User: The target is a DUF1853 domain-containing protein from Neisseriaceae, possibly just one domain of it: MNFALDAIWWRLSNPHIRALASVLVAPALWRTGRELSVRELLGERGFRYLLDLDDNKSFRLPENVGNPLLGKYAENLLAFWLANAPHSRLLGRNVQLFNLKNQLVGELDFVAQLNGRIYHIELACKYFGAYDGQPENMVGLNSQDNLLNKIDKLNQQLNYSQNPAGQQALANLGVNAAEVQCVSVVRGMGFSHSGSLKNVRYAENAWTGVLLNHLQQIDFKNKKFYRLPKNQFLAPARVSCSLVVDWDKIGEQSGLIAEVVQRPDGYFHEIQRFMLI

The starting minibinder has 94 residues: MSDDDKEFYIDLDEDALKKLYDIFVRVLKEDMTLEELARELNDAFPGLNFRRREDGSFYVEDDDGYRVDFLPSDTPEDILVQIFLYNYEYNEDR

Backbone model:
Amino acid sequence: MNFALDAIWWRLSNPHIRALASVLVAPALWRTGRELSVRELLGERGFRYLLDLDDNKSFRLPENVGNPLLGKYAENLLAFWLANAPHSRLLGRNVQLFNLKNQLVGELDFVAQLNGRIYHIELACKYFGAYDGQPENMVGLNSQDNLLNKIDKLNQQLNYSQNPAGQQALANLGVNAAEVQCVSVVRGMGFSHSGSLKNVRYAENAWTGVLLNHLQQIDFKNKKFYRLPKNQFLAPARVSCSLVVDWDKIGEQSGLIAEVVQRPDGYFHEIQRFMLI
Amino acid sequence: MSDDDKEFYIDLDEDALKKLYDIFVRVLKEDMTLEELARELNDAFPGLNFRRREDGSFYVEDDDGYRVDFLPSDTPEDILVQIFLYNYEYNEDR
Repeated sequence: MNFALDAIWWRLSNPHIRALASVLVAPALWRTGRELSVRELLGERGFRYLLDLDDNKSFRLPENVGNPLLGKYAENLLAFWLANAPHSRLLGRNVQLFNLKNQLVGELDFVAQLNGRIYHIELACKYFGAYDGQPENMVGLNSQDNLLNKIDKLNQQLNYSQNPAGQQALANLGVNAAEVQCVSVVRGMGFSHSGSLKNVRYAENAWTGVLLNHLQQIDFKNKKFYRLPKNQFLAPARVSCSLVVDWDKIGEQSGLIAEVVQRPDGYFHEIQRFMLI
Repeated sequence: MSDDDKEFYIDLDEDALKKLYDIFVRVLKEDMTLEELARELNDAFPGLNFRRREDGSFYVEDDDGYRVDFLPSDTPEDILVQIFLYNYEYNEDR
């Protein structure tokens, strides 16, 4: 258990602010070597701002229209942060790149100023599982998404602002590409049969969980569970007792399941997570 | 030259982190005052100095003189979560 992170989410109650906190401070799933640091992304006064947002009963996430896919939800959270945090200014989002033939050749997730420095930021938030936990076998819940391809894609995207189309797109924003630092924000969770990930590609403190097949016979007697909706994957579960079930109510549908225990605040808090396939 | 660029970090080993977490759990269960919290933290972490200002607000100072000021409105819970964040940031910067 990471005691520092657990205390942070224990303090936060608003589901959107809990998810935002994960985008800002959660450990990476894999390393790019170009990580935007938690200190730079959060900023010196950023946590006080999160507490103010969490305490504000009137807070709304501006672009929470419909039921966005997880990746879009995470993108909306980071866009909100970059536009509103005390140390930051959002210069561009989903910045399209065009070649000399005016063909779309790429996109930048974010261009932002943090503490006076300009960043090209690429966001990835992924939930992958493999029985052996090895990167080459890691796939998402829908099995069409694989970890090694996402790693390669992100590494390519981190360079997009420095090619000619990217330099032109930055210039259109009034930004000199030579002053831009290209950085990643990688979030998510890896699932294996053992609940550990042992490979140099994973970040040391990556969040992990246990991969389960619905055919496995496991005794979950006296344990409580919560099936996570997709927009709640980002943060540890915190749910009222009315939403908590025994394992026999989880069913066979694939998804993410939190094991939860009641804490002194009266809510049930996640202590372990499963990927059910 | 300029010492405004220095950043405050809290480096806690696993045993110290567990002690801090146990204090945090007690704060959530009890009505601990800021003065009681300062005593608990100073007793548990002699490398850190938790003190009150005349306005009743808190600060923490390490042995090197780097310090962080908390707001007068910060509760014991708010102070502890911020301390956890400084430790987490230290580990991420290593």

What does the site look like?

Expert: The target offers a largely nonpolar helical surface, including Phe3, Ala4, Ala7, Ile8, Trp10 and Phe47, bordered by Arg11, Arg39 and Arg48. The binder meets it with its first and third helices and nearby loops. Every structure and binding outcome here is computed, not measured.

User: For the first step, identify the impact of p.Lys18Val + p.Tyr21His on binding strength.

Expert: Predicted binding strength falls sharply. In the binder's first helix, Lys18 and Tyr21 both rest on target Phe3, and Tyr21 also touches Trp10 and hydrogen-bonds to Asp6. Shorter side chains may not span that gap, but the variant cannot be placed reliably, so its contacts are unknown. The starting design remains the parent sequence.

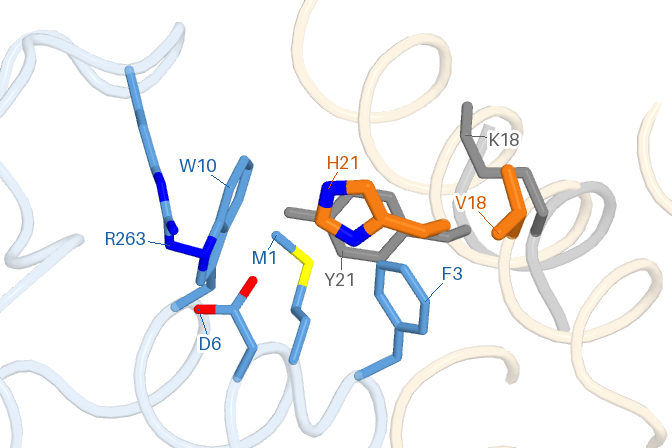
Binder p.Lys18Val + p.Tyr21His near target Phe3, Asp6 and Trp10, with old side chains gray, new ones orange and target residues blue. Throughout, dashed lines are the polar contacts of just the one model drawn; some don't hold up in repeat predictions, and the text doesn't count them.

User: What does p.Tyr21Arg + p.Phe24Tyr + p.Asp93Glu do to the strength of the complex?

Expert: It greatly weakens the modelled complex, leaving no trustworthy pose. In the parent sequence, Phe24 lies against target Ala7 and Trp10, and Asp93 pairs with target Arg39. Both steps so far remove the binder's Tyr21, which suggests that its ring matters, though neither isolates it.

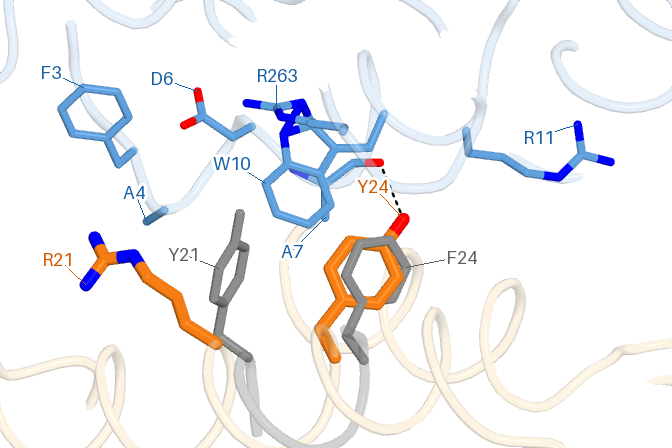
Binder p.Tyr21Arg + p.Phe24Tyr near target Phe3, Asp6, Ala7 and Trp10.

User: Does p.Glu7Gln + p.Glu89His improve binding, or is it a liability?

Expert: It's a predicted liability. Glu89, in the binder's third helix, forms a salt bridge with target Arg39, whereas histidine leans on Val38 instead. Loop residue 7 only grazes the target either way. Losing the charge pair is a plausible cause, and the parent sequence stays.

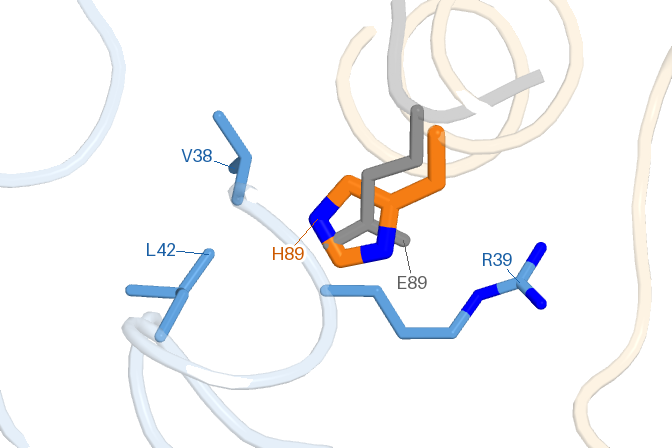
Binder p.Glu89His near target Val38, Arg39 and Leu42.

User: Is the p.Val81Phe + p.Gln82Glu variant a weaker or stronger partner for the target?

Expert: Much weaker, the prediction suggests, with no dependable pose. The binder's Val81 nestles among target Ile8, Arg11 and Phe47, and its Gln82 also meets Phe47. A bulky ring may crowd that space, or a new charge may sit poorly beside the nonpolar surface.

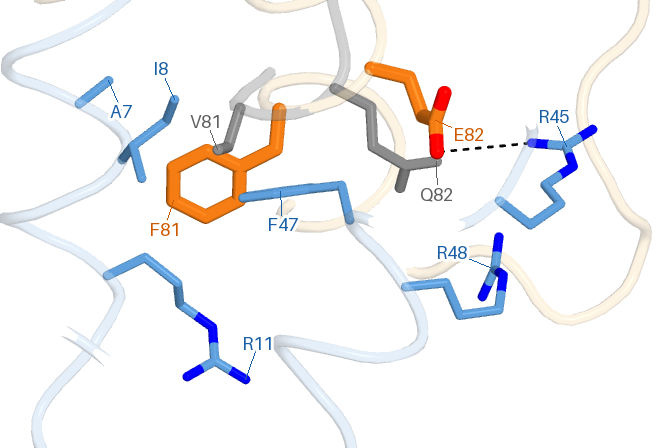
Binder p.Val81Phe + p.Gln82Glu near target Ile8, Arg11 and Phe47.

User: Suppose p.Leu28Lys + p.Phe84Leu were present. Would the design become a poorer binder?

Expert: No, a better one in the model, and it becomes the parent sequence. Lys28 keeps leucine's contact with target Trp10 and adds a hydrogen bond to its backbone. Leu84 touches only target Ala4, where phenylalanine also reached Phe3 and Ala7, but binder Val81 now meets Ala7 and Tyr88 gains Asn2 and Ala4. The smaller residue may let the helix settle closer, although credit cannot be divided. The gain comes despite Glu89 losing its salt bridge.

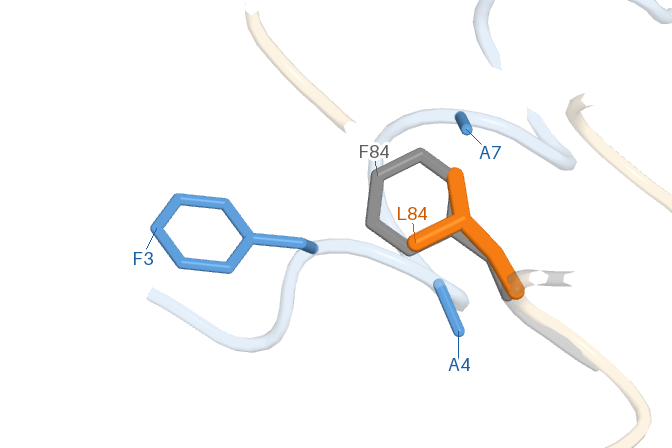
Binder p.Phe84Leu near target Phe3, Ala4 and Ala7.

User: How does p.Tyr88Gln affect binding strength?

Expert: Computed binding strength drops steeply, so tyrosine stays. From the third helix, Tyr88 covers target Asn2, Ala4, Leu5, Val25 and Val38 and hydrogen-bonds to the Val25 backbone. Glutamine merely brushes Asn2 and Ala4. This lone mutation suggests that the ring and its hydroxyl together form an anchor.

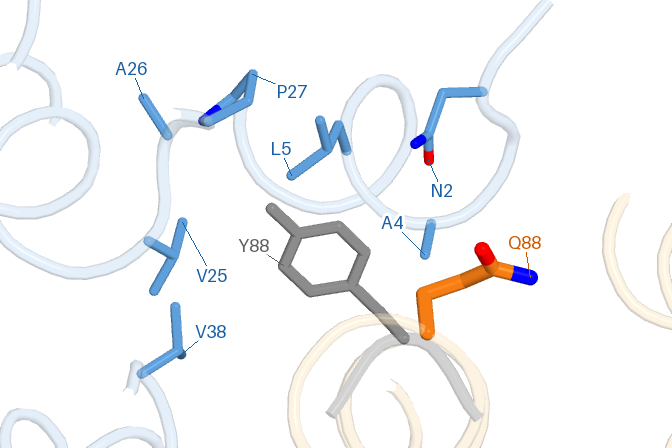
Binder p.Tyr88Gln near target Asn2, Ala4, Leu5, Val25 and Val38.

User: What does p.Ser73Lys + p.Val81Ile + p.Leu85Ile do to the complex?

Expert: It strengthens the predicted complex, and all three mutations carry forward. In a binder loop, Ser73 had no lasting contact, while Lys73 forms a salt bridge with target Asp52, albeit near the like-charged Arg48. Ile81 keeps valine's partners, and Ile85 trades target Leu42 for Ile8 while retaining Phe47. Binder Glu89 also regains its bridge to Arg39. Charge pairing and a snugger nonpolar fit could both contribute.

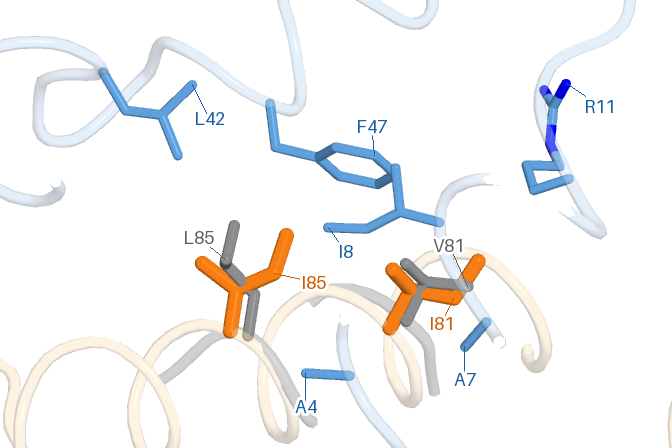
Binder p.Val81Ile + p.Leu85Ile near target Ala7, Ile8, Arg11, Leu42 and Phe47.

User: Is p.Phe8Val + p.Glu77Ala + p.Glu89Gln an improvement or a liability?

Expert: It's a severe liability in the prediction, which yields no reliable pose. In the parent sequence, the Phe8 backbone hydrogen-bonds to target Arg39, Glu77 lies against Arg11, and Glu89 pairs with Arg39. Removing two acids beside arginines probably hurts, and shrinking Phe8 might unsettle its loop.

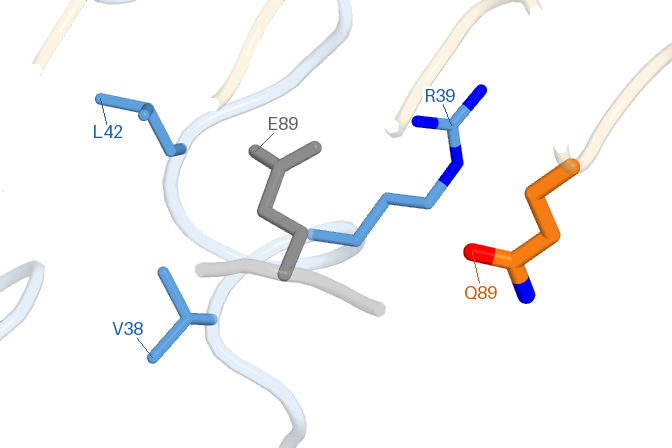
Binder p.Glu89Gln near target Val38, Arg39 and Leu42, with the variant laid onto the earlier design's pose.

User: Does p.Tyr90Phe make a weaker or stronger partner?

Expert: Weaker, it appears from the model. Tyr90, in the third helix, has no persistent target contact. Phenylalanine reaches target Arg39, but binder Tyr9 loses its contact with that arginine and Glu89 its salt bridge. Binder Glu77 gains a bridge to target Arg11, yet the variant does not displace the parent sequence.

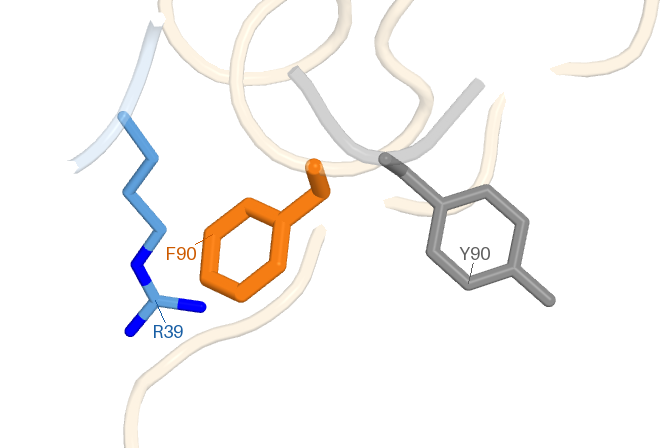
Binder p.Tyr90Phe near target Arg39.

User: Suppose the change were p.Tyr90Phe + p.Arg94Gln. Would binding be poorer?

Expert: Yes, it is expected to be poorer than for the parent sequence. Phe90 only skims target Arg39, and the Glu89 salt bridge again disappears. The binder's terminal residue 94 makes no regular contact as arginine or glutamine, and changing it offers no rescue.

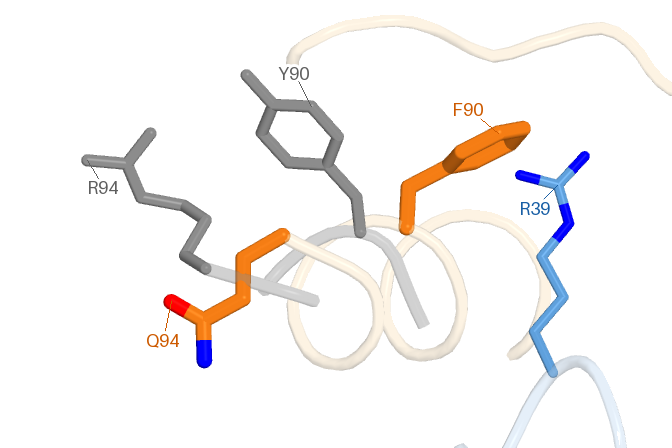
Binder p.Tyr90Phe + p.Arg94Gln near target Arg39.

User: Identify the impact of p.Asp78Trp + p.Glu89Phe + p.Glu92Asn.

Expert: Modelled binding strength decreases. In the third helix, Asp78 bridges target Arg11 and Arg48, whereas tryptophan simply lies against Arg48 and Leu51. Phe89 gives up the Arg39 bridge for target Leu5, Val25 and Val38, and Asn92 gains a hydrogen bond to Arg39. The new contacts apparently fail to repay the lost charge pairs, so none of these mutations is kept.

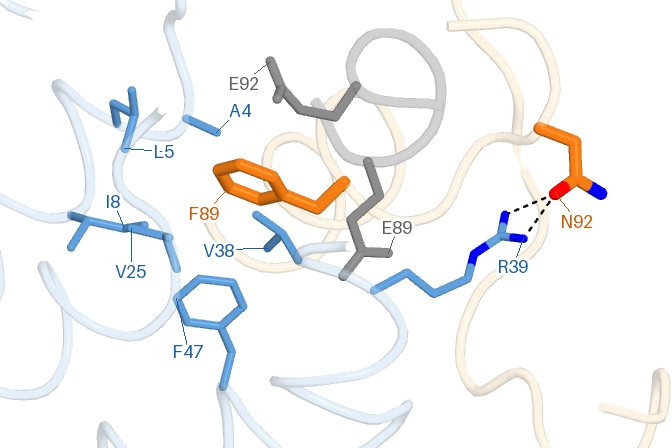
Binder p.Glu89Phe + p.Glu92Asn near target Leu5, Val25, Val38 and Arg39.

User: What does p.Tyr90Phe + p.Asp93Glu do to the strength of the complex?

Expert: It weakens it, by prediction. Asp93 now hardly reaches target Ser37, while the longer glutamate touches Arg39. Phe90 makes no lasting contact, and the Glu89 bridge survives, so the contacts don't explain this result. With every Phe90 variant faring worse, the tyrosine hydroxyl may matter within the binder itself.

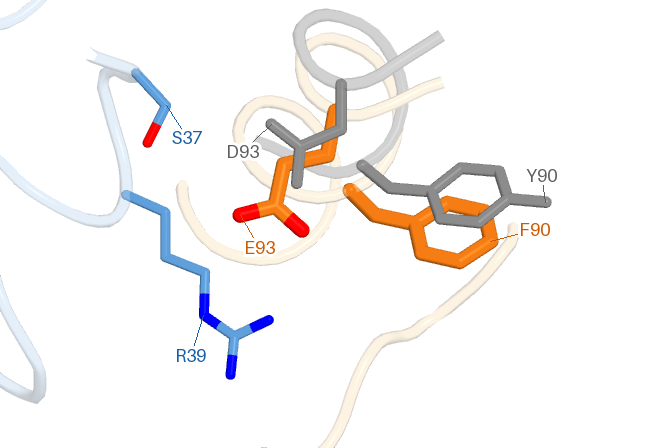
Binder p.Tyr90Phe + p.Asp93Glu near target Ser37 and Arg39.

User: Does p.Lys28Glu + p.Asp78Asn + p.Glu92Leu help binding or hinder it?

Expert: It badly hinders predicted binding. Glu28 still rests on target Trp10, and Leu92 makes fuller contact with Val38. Asn78, however, replaces salt bridges to target Arg11 and Arg48 with a hydrogen bond to Arg11. Asparagine is nearly aspartate's shape, so the missing charge is a likely factor, though the other mutations may share the blame.

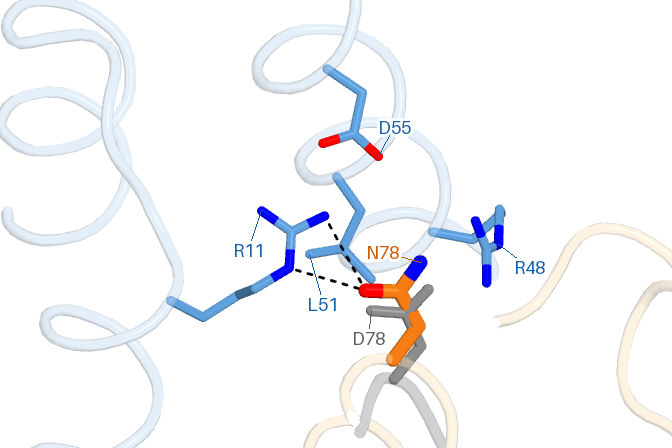
Binder p.Asp78Asn near target Arg11, Arg48 and Leu51.

User: Is the p.Leu71Asp variant a weaker or stronger partner?

Expert: Stronger, according to the model, and it becomes the parent sequence. This loop residue lies against target Arg48 both before and after. No new salt bridge appears, so the contacts alone don't account for the gain, but a negative charge plausibly suits the arginine's surroundings better than leucine does.

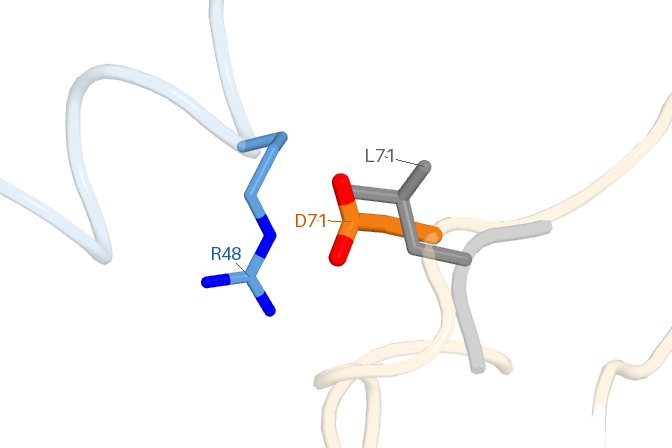
Binder p.Leu71Asp near target Arg48.

User: Suppose p.Glu7Ile + p.Arg39Glu + p.Glu89Leu were present. Would this be a poorer binder?

Expert: Yes, a poorer one by computation. Binder Glu7 and Glu89 now both form salt bridges with target Arg39, and both are lost. Ile7 drops out of contact, while Leu89 touches target Val38 and Arg39 and keeps a backbone hydrogen bond to the latter. The binder's own residue 39, in its second helix, has no steady target contact either way. Leaving the target's arginine without these acids probably explains the decline.

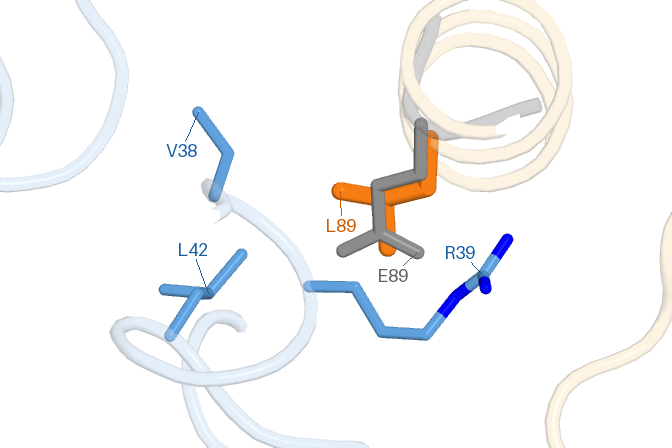
Binder p.Glu89Leu near target Val38, Arg39 and Leu42.

User: What is the impact of p.Asp74Asn + p.Leu84Gln?

Expert: Predicted binding strength decreases greatly. Loop residue 74 goes from a salt bridge with target Arg48 to a hydrogen bond. Gln84 leaves leucine's partners, target Phe3 and Ala4, and hydrogen-bonds to the backbone of Leu5 and Ala7, while binder Tyr21 loses its bond to Asp6. A polar group in this nonpolar patch may disturb the fit, and the lost charge could compound that.

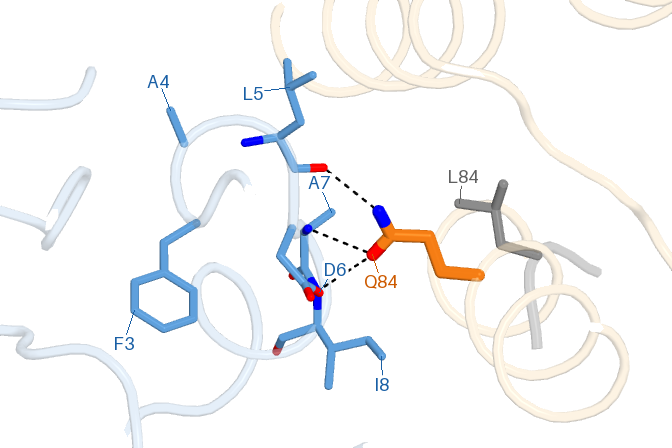
Binder p.Leu84Gln near target Phe3, Ala4, Leu5, Asp6 and Ala7.

User: What does p.Glu7Ile + p.Phe24Tyr do to the complex?

Expert: Nothing notable in the prediction, so the parent sequence stays. Ile7 touches target Arg39 without glutamate's salt bridge. Tyr24 keeps the ring's contacts with target Ala7 and Trp10 and adds a hydrogen bond to the Ala7 backbone. Both mutations may be harmless, or their effects may cancel.

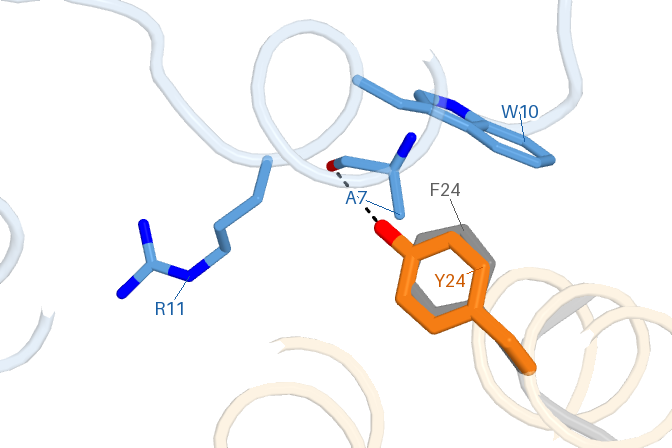
Binder p.Phe24Tyr near target Ala7, Trp10 and Arg11.

User: Which design comes out best overall?

Expert: The one carrying p.Leu28Lys + p.Leu71Asp + p.Ser73Lys + p.Val81Ile + p.Phe84Leu + p.Leu85Ile. It is predicted to bind far better than the starting design, with a confidently modelled interface: MSDDDKEFYIDLDEDALKKLYDIFVRVKKEDMTLEELARELNDAFPGLNFRRREDGSFYVEDDDGYRVDFDPKDTPEDILIQILIYNYEYNEDR

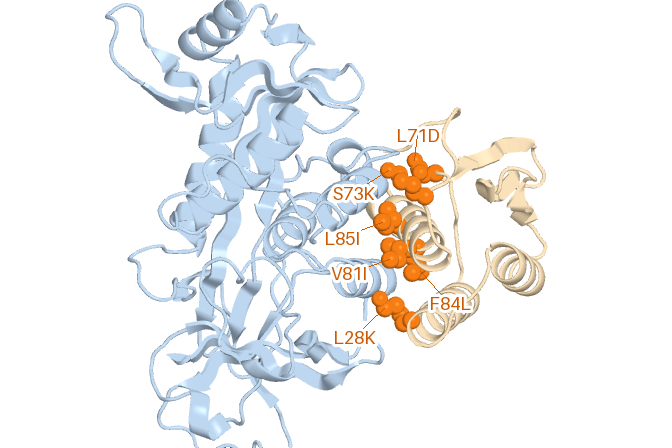
The whole final complex, with the target pale blue, the binder pale orange and side chains that differ from the start as orange spheres.

User: What does this target want from a binder?

Expert: The predictions favor a nonpolar center of medium-sized side chains: binder Ile81, Leu84 and Ile85 over target Phe3, Ala4, Ala7, Ile8 and Phe47. Aromatics flank it, with Tyr88 bonded to the target's Val25 backbone, Tyr21 at Phe3 and Asp6, and phenylalanine or tyrosine at 24 beside Trp10, which Lys28 also touches.

Around the edge, they favor acids facing the target's arginines: Asp78 between Arg11 and Arg48, Asp71 and Asp74 by Arg48, and Glu89 at Arg39. Binder Lys73 supplies the opposite charge for target Asp52.

They disfavor neutralizing those acids, replacing Tyr21 or Tyr88, and putting a bulky ring at 81, glutamine at 84 or phenylalanine at 90. Only the effects at 71, 88 and 90 rest on single mutations; the others are inferred from combined changes.